Designing an antibody Fv against an ArsR-type helix-turn-helix protein

The starting design is an antibody Fv set against an HTH ArsR-type domain-containing protein from Methanocorpusculaceae. Every structure here is predicted, and every statement about binding is inferred from those predictions, with nothing measured.

Target sequence: MTEQIFKALGDATRLRIVALLMQRELCVCEVMDCLDLSQPNASRHLTILKNAGVLSGRKQAQWAYYKISETFPEELYQYLSKTAPEIPGYAAAIERLHNSTAAEKCGCTHEEKKS

Starting design: VH: EVQLVESGGGLVQPGGSLRLSCAASGFTSSTSESHWVRQAPGKGLEWVASINRGSGSTYYADSVKGRFTISADTSKNTAYLQMNSLRAEDTAVYYCARGDVINPFLMHYWGQGTLVTVSS VL: DIQMTQSPSSLSASVGDRVTITCRASQSISYTLAWYQQKPGKAPKLLIYSSSLLQSGVPSRFSGSRSGTDFTLTISSLQPEDFATYYCQQTNSSPRTFGQGTKVEIK

In silico complex, binder last:
């Protein structure tokens, strides 16, 4: 529902999360590290975004992974992609993501697993 | 002005080794990944390896795992691909590529390529 | 691994034609698909990222779209400099697979 999407995106932290996830799929540990969030706080924001249809999630072992949902409206995705560099804290969050070792520390992996 | 220049290609026998270098200039940030992509003669593009220049994390295609090692020297703005136990199917033009500040994980900039020929 | 299947493998077209190239992902990759142009003897050049966003300096006759796991590159009015091979690439996860390419040739 369009109203739910706008309510979910009406938060500075959630906009930063979405901007990070436009780069690639991330696990909760990476979101925490990039934005200096506690696990409960990061999980709350990710759940709000998922329930609004902005993100889709999956679990692998004990870890949750998130990406921009295929059902997220394309026109909104394009708008947010163009405006993401203007979000306060965007450059810092991208730099932290580039330097992050959180995935290795937590044990979450980004390679497709054979099973 | 961003520029990537590969070097180190050449002719080598199966089982041999080569080290490729990718010298970068004109980058204002270290927040992009370095990538190696190869193209066999008359074939398509194949991703080979990537290194996150900040964290040092490395990623490899299954076809090269255990034989190739990607590395970077941030002080020289250079990335390397050490290729060991080379096989005929490794014959290709090897490109290096990097992202930009906004999308550091994509391949915005490419070198002109260096040819590696593995022939008995 | 996520397979990227491009079609057609090649096509012939005339200057001014509308050209459409498709790429299908074997599983969900969200929006994280890039398109590259490669001319003979040259390195690839990024055209489109995030499915539909034009890279700086790319002419507006190029466009990208997405429907589920089906991705399309469109050239609205083919120009002489557009005869090249085009590749898609997913960047959602490792390995960051390319499609096999589509060669656009002069008719």
């Amino acid at each position: 529902m369009t109203e739910q999407i706008f309510k979910a995106l009406g938060d500075a932290t959630r906009l930063r999360i979405v901007a990070l996830l436009m780069q690639r799929e991330l696990c909760v540990c990476e979101v925490m590290d990039c934005l200096d969030l506690s696990q409960p706080n990061a999980s709350r924001h990710l759940t709000i975004l998922k329930n609004a249809g902005v993100l889709s999630g999956r679990k692998q072992a004990q870890w949750a992974y998130y990406k921009i949902s295929e059902t997220f409206p394309e026109e909104l995705y394009q708008y947010l992609s163009k405006t993401a560099p203007e979000i306060p804290g965007y450059a810092a969050a991208i730099e932290r993501l580039h330097n992050s070792t959180a995935a290795e520390k937590c044990g979450c992996t980004h390679e497709e697993k054979k099973s | 002005e961003v520029q990537l220049v590969e070097s180190g290609g050449g002719l080598v026998q199966p089982g041999g080794s080569l080290r490729l270098s990718c010298a970068a200039s004109g980058f204002t940030s270290s927040t992009s990944e370095s990538h190696w992509v190869r193209q066999a003669p008359g074939k398509g593009l194949e991703w080979v390896a990537s290194i996150n220049r900040g964290s040092g994390s490395t990623y490899y295609a299954d076809s090269v795992k255990g034989r190739f090692t990607i590395s970077a020297d941030t002080s020289k703005n250079t990335a390397y691909l050490q290729m060991n136990s080379l096989r005929a199917e490794d014959t290709a033009v090897y490109y290096c590529a990097r992202g930009d500040v906004i999308n550091p994980f994509l391949m915005h900039y490419w070198g002109q390529g260096t040819l590696v020929t593995v022939s008995s | 691994d996520i397979q990227m299947t491009q079609s057609p493998s090649s096509l012939s077209a005339s200057v001014g034609d509308r050209v459409t190239i498709t790429c299908r992902a074997s599983q969900s990759i969200s929006y994280t698909l890039a398109w590259y142009q490669q001319k003979p003897g040259k390195a690839p050049k990024l055209l489109i990222y995030s499915s539909s966003l034009l890279q700086s300096g790319v002419p507006s006759r190029f466009s990208g779209s997405r429907s589920g796991t089906d991705f399309t590159l469109t050239i609205s009015s083919l120009q002489p400099e557009d005869f090249a091979t085009y590749y898609c690439q997913q960047t959602n996860s490792s390995p960051r697979t390319f499609g096999q390419g589509t060669k656009v040739e002069i008719k």

Residues marked HC or LC belong to the binder's heavy or light chain, and unmarked residues belong to the target. Numbering runs sequentially along each chain. The first two heavy-chain loops gather around His98, in a target helix, while the third reaches Gln23, Ile94 and Leu97. LC Tyr31 rests on Ile68, Glu74 and Tyr77, and the third light-chain loop lies beside Glu112. Each new design is built on the current lead and compared with it.

HC Ile102Phe/Phe105His underperforms the starting design in silico, and is set aside. Originally, the backbone of HC Ile102 hydrogen-bonds to Gln23, and HC Phe105 packs against Gln23 and Leu97. The variant has no reliable pose, so its contacts cannot be read. A bulkier residue at one position or a more polar ring at the other could be responsible.

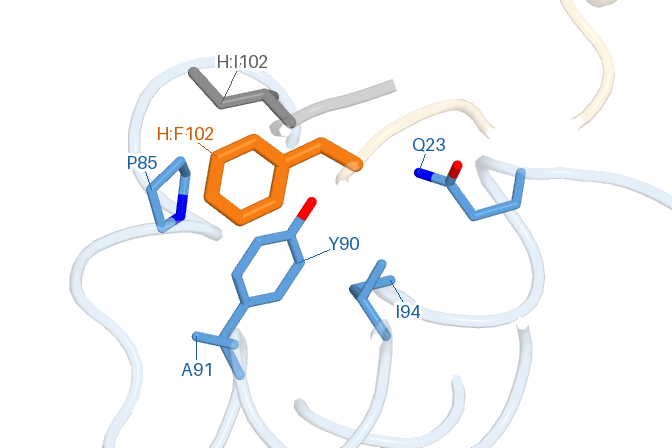
HC Ile102Phe is shown near Gln23, Tyr90 and Ile94, with the old side chain gray, the new one orange and target residues blue. Only one of the repeated predictions is pictured each time, with dashes for its possible hydrogen bonds; some don't hold up in repeat predictions, and the text doesn't count them.

LC Thr32Asn is predicted to boost binding and becomes the current lead. Threonine only grazes Met22 and Gln23, and asparagine extends that light contact to Arg24 and Glu25. Elsewhere, HC Thr31 gains a hydrogen bond to His98 and HC Phe105 now packs against Arg24. The longer amide may suit this polar stretch, although its own contacts are too faint to explain much.

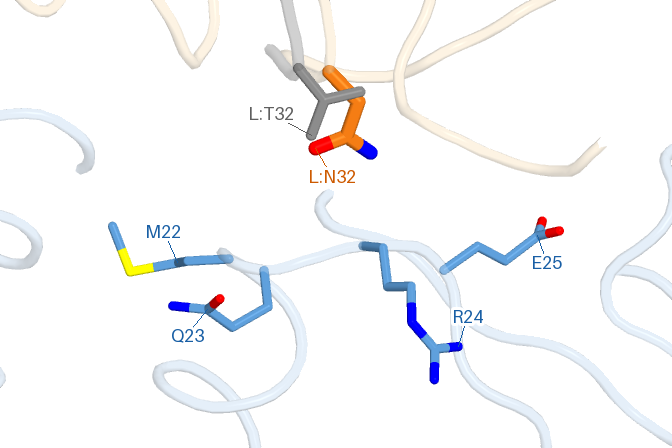
LC Thr32Asn is shown with Met22, Gln23, Arg24 and Glu25.

HC Ser55Thr with LC Ser30Leu/Ser50Leu comes out behind in the prediction and is dropped. HC Thr55 rests on Asn99, giving up serine's hydrogen bond to the Ser100 backbone. LC Leu30 adds packing against Glu70 but loses the bond to the Ile68 backbone, and LC Leu50 only brushes Tyr77, where serine sat snugly. Small hydroxyl side chains may fit these sites better, though the three effects cannot be separated.

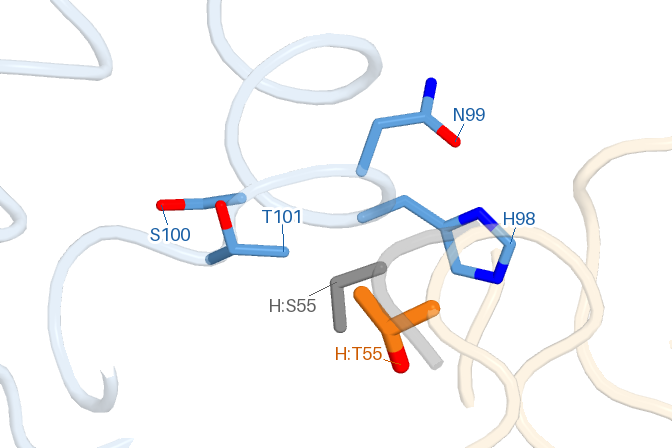
HC Ser55Thr is shown with His98, Asn99, Ser100 and Thr101.

With LC Ser93Arg the Fv is more likely to bind, by the model, and the replacement is kept. Serine merely lies against Glu112, whereas arginine forms a salt bridge with Glu25. It also approaches the positive charges of Arg58 and Lys67, but the new ion pair apparently outweighs that repulsion.

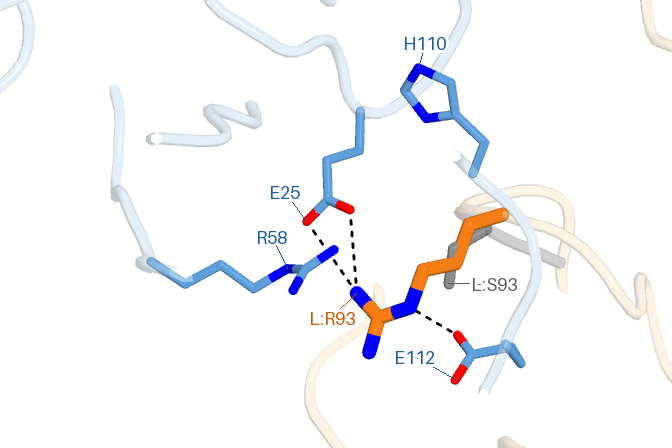
LC Ser93Arg is shown with Glu25, Arg58, His110 and Glu112.

LC Asn92Leu/Arg96Tyr outperforms the current lead in silico and takes its place. LC Leu92 preserves the backbone-to-backbone hydrogen bond with Glu25 and adds packing against Glu25 and Lys67. Charged residues have hydrocarbon stems, and a leucine can rest on these. LC Arg96 had no steady contact, while the tyrosine lightly touches Arg24, so removing a positive charge here may also help. LC Asn32 now bonds to the backbones of Met22 and Gln23. The credit belongs to the pair.

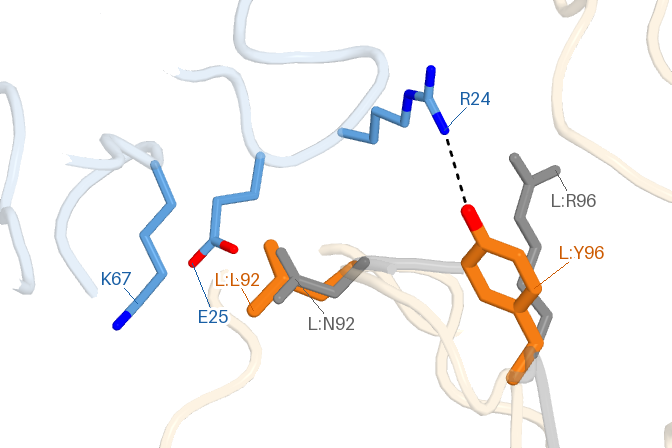
LC Asn92Leu/Arg96Tyr is shown with Arg24, Glu25 and Lys67.

HC Pro104His leaves predicted binding about level, and the current lead stands. Proline has only marginal contact with Gln23 and His98 at this stage. With histidine, the backbone hydrogen-bonds to Gln23, but that bond brings no evident net benefit.

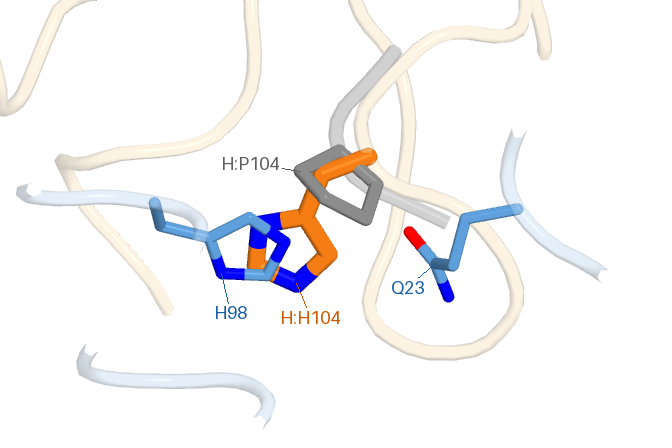
HC Pro104His is shown with Gln23 and His98.

HC Gly54Thr/Tyr59Asp with LC Arg93Lys is predicted to destabilize the complex and is discarded. HC Thr54 gains a hydrogen bond and packing at Asn99. However, HC Asp59 trades tyrosine's packing on His110 and Glu111 for a negative charge beside Glu111. LC Lys93 keeps the salt bridge that arginine makes to Glu112 in the current lead, but loses the one to Glu25. Either electrostatic change could account for the decline.

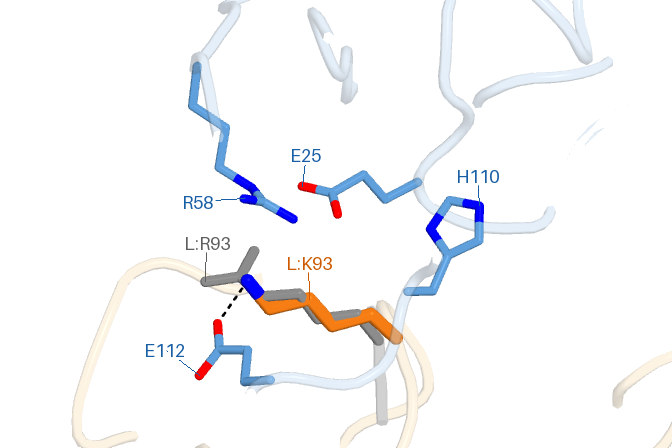
LC Arg93Lys is shown with Glu25, Arg58, His110 and Glu112.

HC Pro104Ile with LC Thr91Ser/Ser94Thr comes out ahead in the prediction, and all three are carried forward. HC Ile104 makes the same backbone bond to Gln23 that histidine did, and also packs against Leu97 and His98. LC Ser91 remains in faint contact with Gln23 and Arg24, while LC Thr94 gives up bonds to the His110 and Glu111 backbones. Elsewhere, HC Thr31 gains a bond to Glu95. Isoleucine's hydrophobic contact with the helix is a plausible source of the gain, but it is not tested alone.

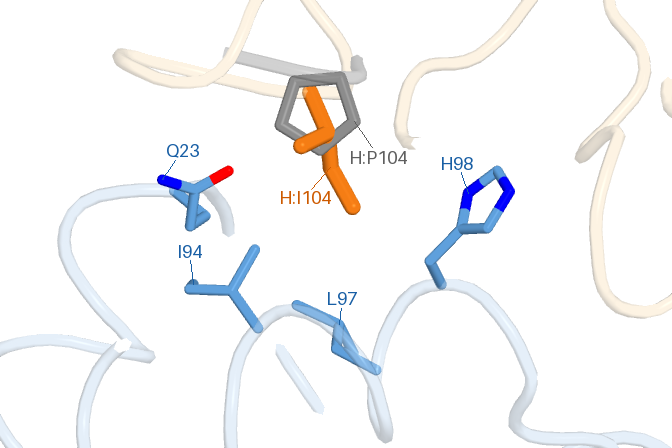
HC Pro104Ile is shown with Gln23, Ile94, Leu97 and His98.

LC Ser30Asp/Tyr31Asn/Pro95Ala is predicted to diminish binding sharply and is rejected. In the current lead, LC Ser30 bonds to the Ile68 backbone, and LC Tyr31 packs against Ile68, Glu74 and Tyr77 while bonding to the backbones of Phe72 and Glu74. LC Pro95 has no lasting contact, though it may shape its loop. The variant cannot be placed with confidence. Losing the aromatic ring and adding an acid near Glu70 are both reasonable suspects.

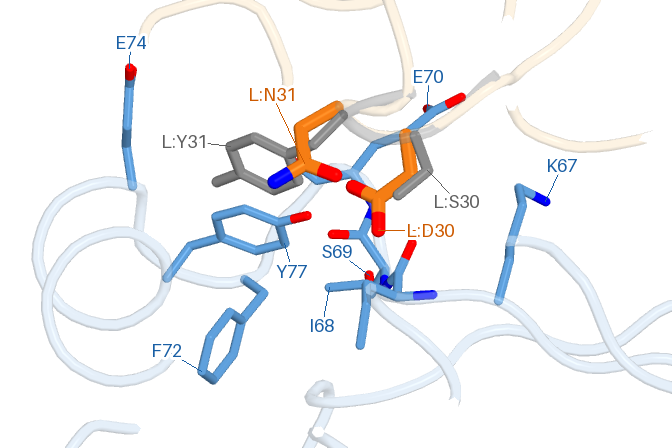
LC Ser30Asp/Tyr31Asn is overlaid on the earlier design's pose, with Lys67, Ile68, Glu70, Glu74 and Tyr77.

LC Ser50Arg/Leu92Phe makes the Fv less likely to bind, by the model, so neither is retained. LC Arg50 keeps the packing on Tyr77 and adds hydrogen bonds to Ser81 and the Met22 backbone. LC Phe92 still packs against Glu25 and Lys67, but the backbone bond to Glu25 disappears, as does the bond from LC Tyr31 to Glu74. The larger side chains may displace their neighbors, costing more than the new contacts return.

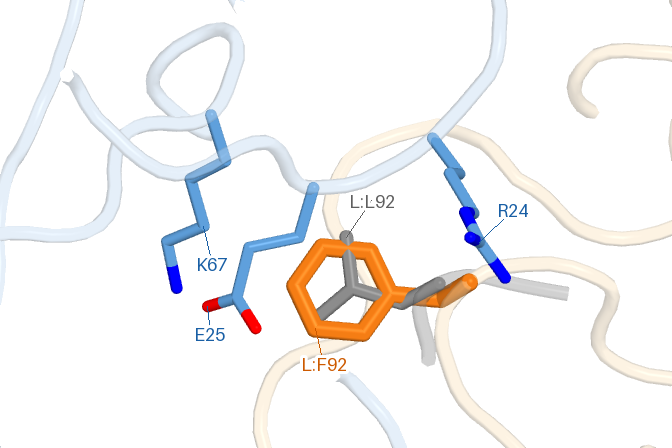
LC Leu92Phe is shown with Arg24, Glu25 and Lys67.

Reverting one position, LC Thr94Ser performs about the same in silico, so threonine stays. Serine exchanges a glancing contact with Arg24 for a hydrogen bond to the His110 backbone. The tie suggests that LC Ser94Thr contributed little to the earlier three-part gain.

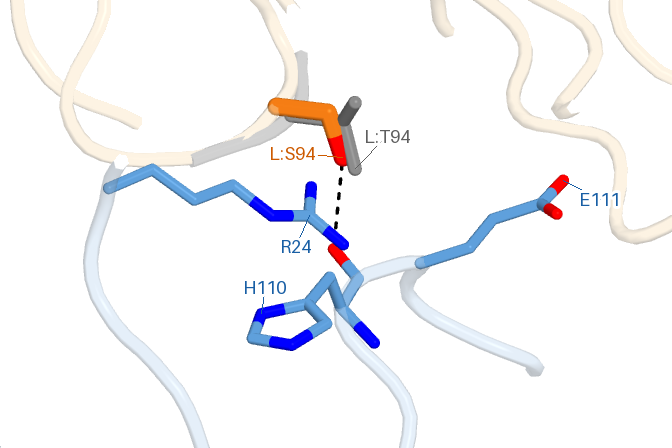
LC Thr94Ser is shown with Arg24, His110 and Glu111.

HC Arg53His with LC Leu53Ile makes no clear difference to the prediction and is not adopted. Both HC side chains only skim His98. LC Ile53 loses leucine's packing on Gln78 and just reaches Ser81, suggesting that this packing carries little weight.

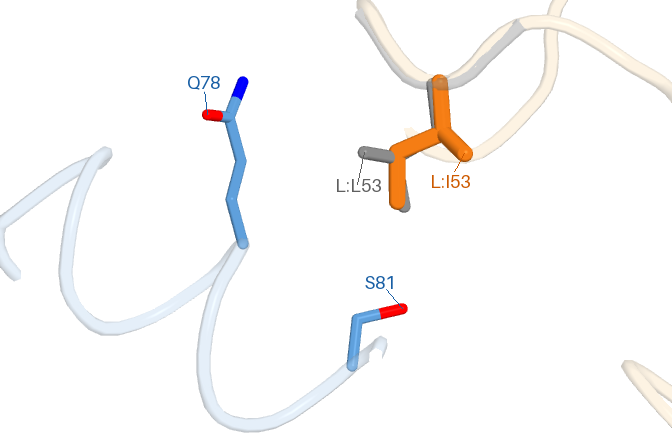
LC Leu53Ile is shown with Gln78 and Ser81.

LC Leu92Glu falls far behind in the prediction, and leucine is kept. Glutamate still lies against Glu25, but now sets one negative charge beside another. The backbone bond to Glu25 and the packing on Lys67 are lost, along with the bond from LC Asn32 to Gln23. Because this is a single replacement, the penalty can be assigned to it, with charge repulsion the likely cause.

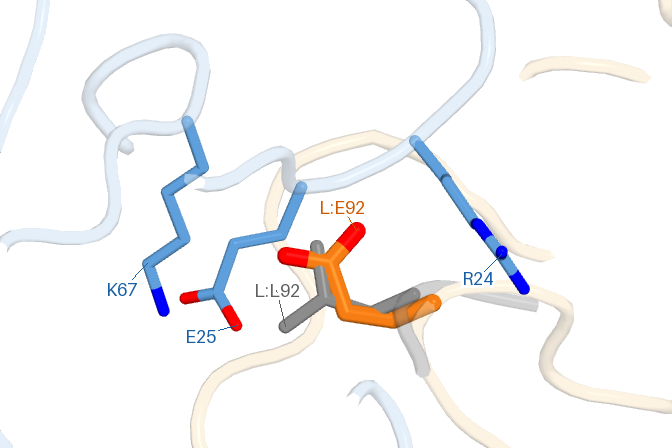
LC Leu92Glu is shown with Arg24, Glu25 and Lys67.

LC Asn32Ala/Arg93Lys underperforms in silico and is left behind. Alanine has no side-chain group to replace asparagine's hydrogen bond to the Gln23 backbone. Lysine again misses the Glu25 salt bridge while remaining close to Arg58. Both lysine designs hint that arginine's longer reach matters, although neither isolates it.

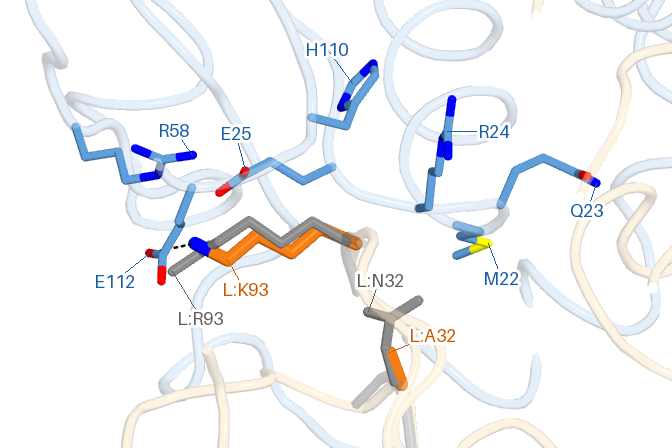
LC Asn32Ala/Arg93Lys is shown with Gln23, Arg24, Glu25 and Arg58.

HC Phe105Glu is predicted to destabilize the complex severely, so phenylalanine remains. The ring packs against Gln23, Arg24 and Leu97, whereas glutamate leaves Leu97, scarcely reaches the other two and forms no salt bridge with Arg24. Heavy-chain hydrogen bonds to Glu95 and His98 also vanish. The site appears to need a broad, largely nonpolar surface.

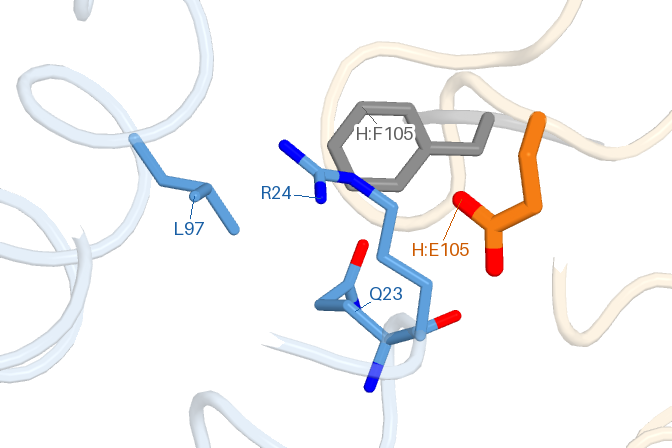
HC Phe105Glu is shown with Gln23, Arg24 and Leu97.

HC Phe105Tyr roughly matches the current lead in the prediction and does not replace it. Tyrosine preserves the packing against all three target residues. This supports the inference that the six-membered ring does the work, while the added hydroxyl is simply tolerated.

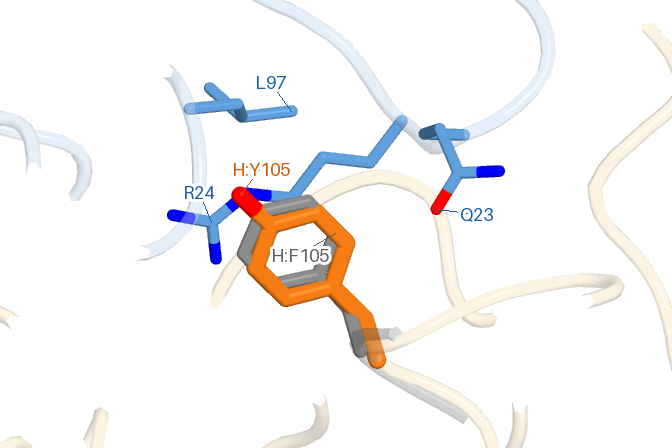
HC Phe105Tyr is shown with Gln23, Arg24 and Leu97.

The best design overall carries HC Pro104Ile and LC Thr32Asn/Thr91Ser/Asn92Leu/Ser93Arg/Ser94Thr/Arg96Tyr. It far outperforms the starting design in silico, and its interface is predicted with confidence.

Final design: VH: EVQLVESGGGLVQPGGSLRLSCAASGFTSSTSESHWVRQAPGKGLEWVASINRGSGSTYYADSVKGRFTISADTSKNTAYLQMNSLRAEDTAVYYCARGDVINIFLMHYWGQGTLVTVSS VL: DIQMTQSPSSLSASVGDRVTITCRASQSISYNLAWYQQKPGKAPKLLIYSSSLLQSGVPSRFSGSRSGTDFTLTISSLQPEDFATYYCQQSLRTPYTFGQGTKVEIK

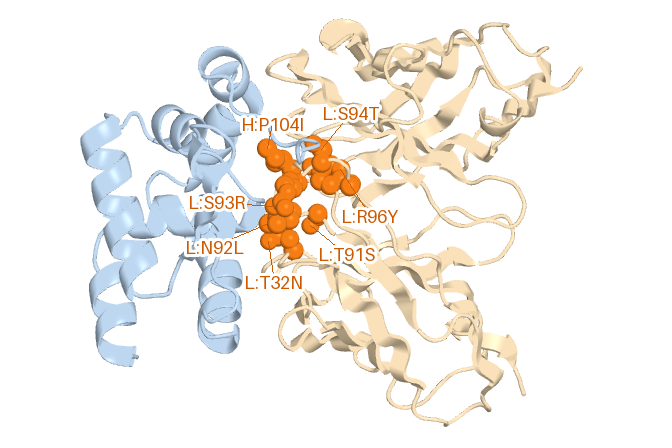
The final complex is shown with the target pale blue, the binder pale orange and side chains that differ from the start as orange spheres.

The predictions favor a binder that holds the stretch from Gln23 to Glu25 together with the helix bearing Leu97 and His98. Phenylalanine or tyrosine at HC 105 spans the two, and single replacements also support asparagine at LC 32 beside Gln23 and arginine at LC 93 to pair with Glu25. Designs with several replacements point, less directly, to isoleucine at HC 104, leucine at LC 92 and tyrosine at LC 96. They also favor keeping LC Tyr31 against Ile68, Glu74 and Tyr77, with small serines at LC 30 and LC 50.

The predictions argue most clearly against glutamate at LC 92 or HC 105, and more tentatively against aspartate at HC 59 or LC 30 and lysine at LC 93. An extra hydrogen bond is not enough by itself: the favored side chains match the local charge and add packing while leaving neighboring contacts largely intact.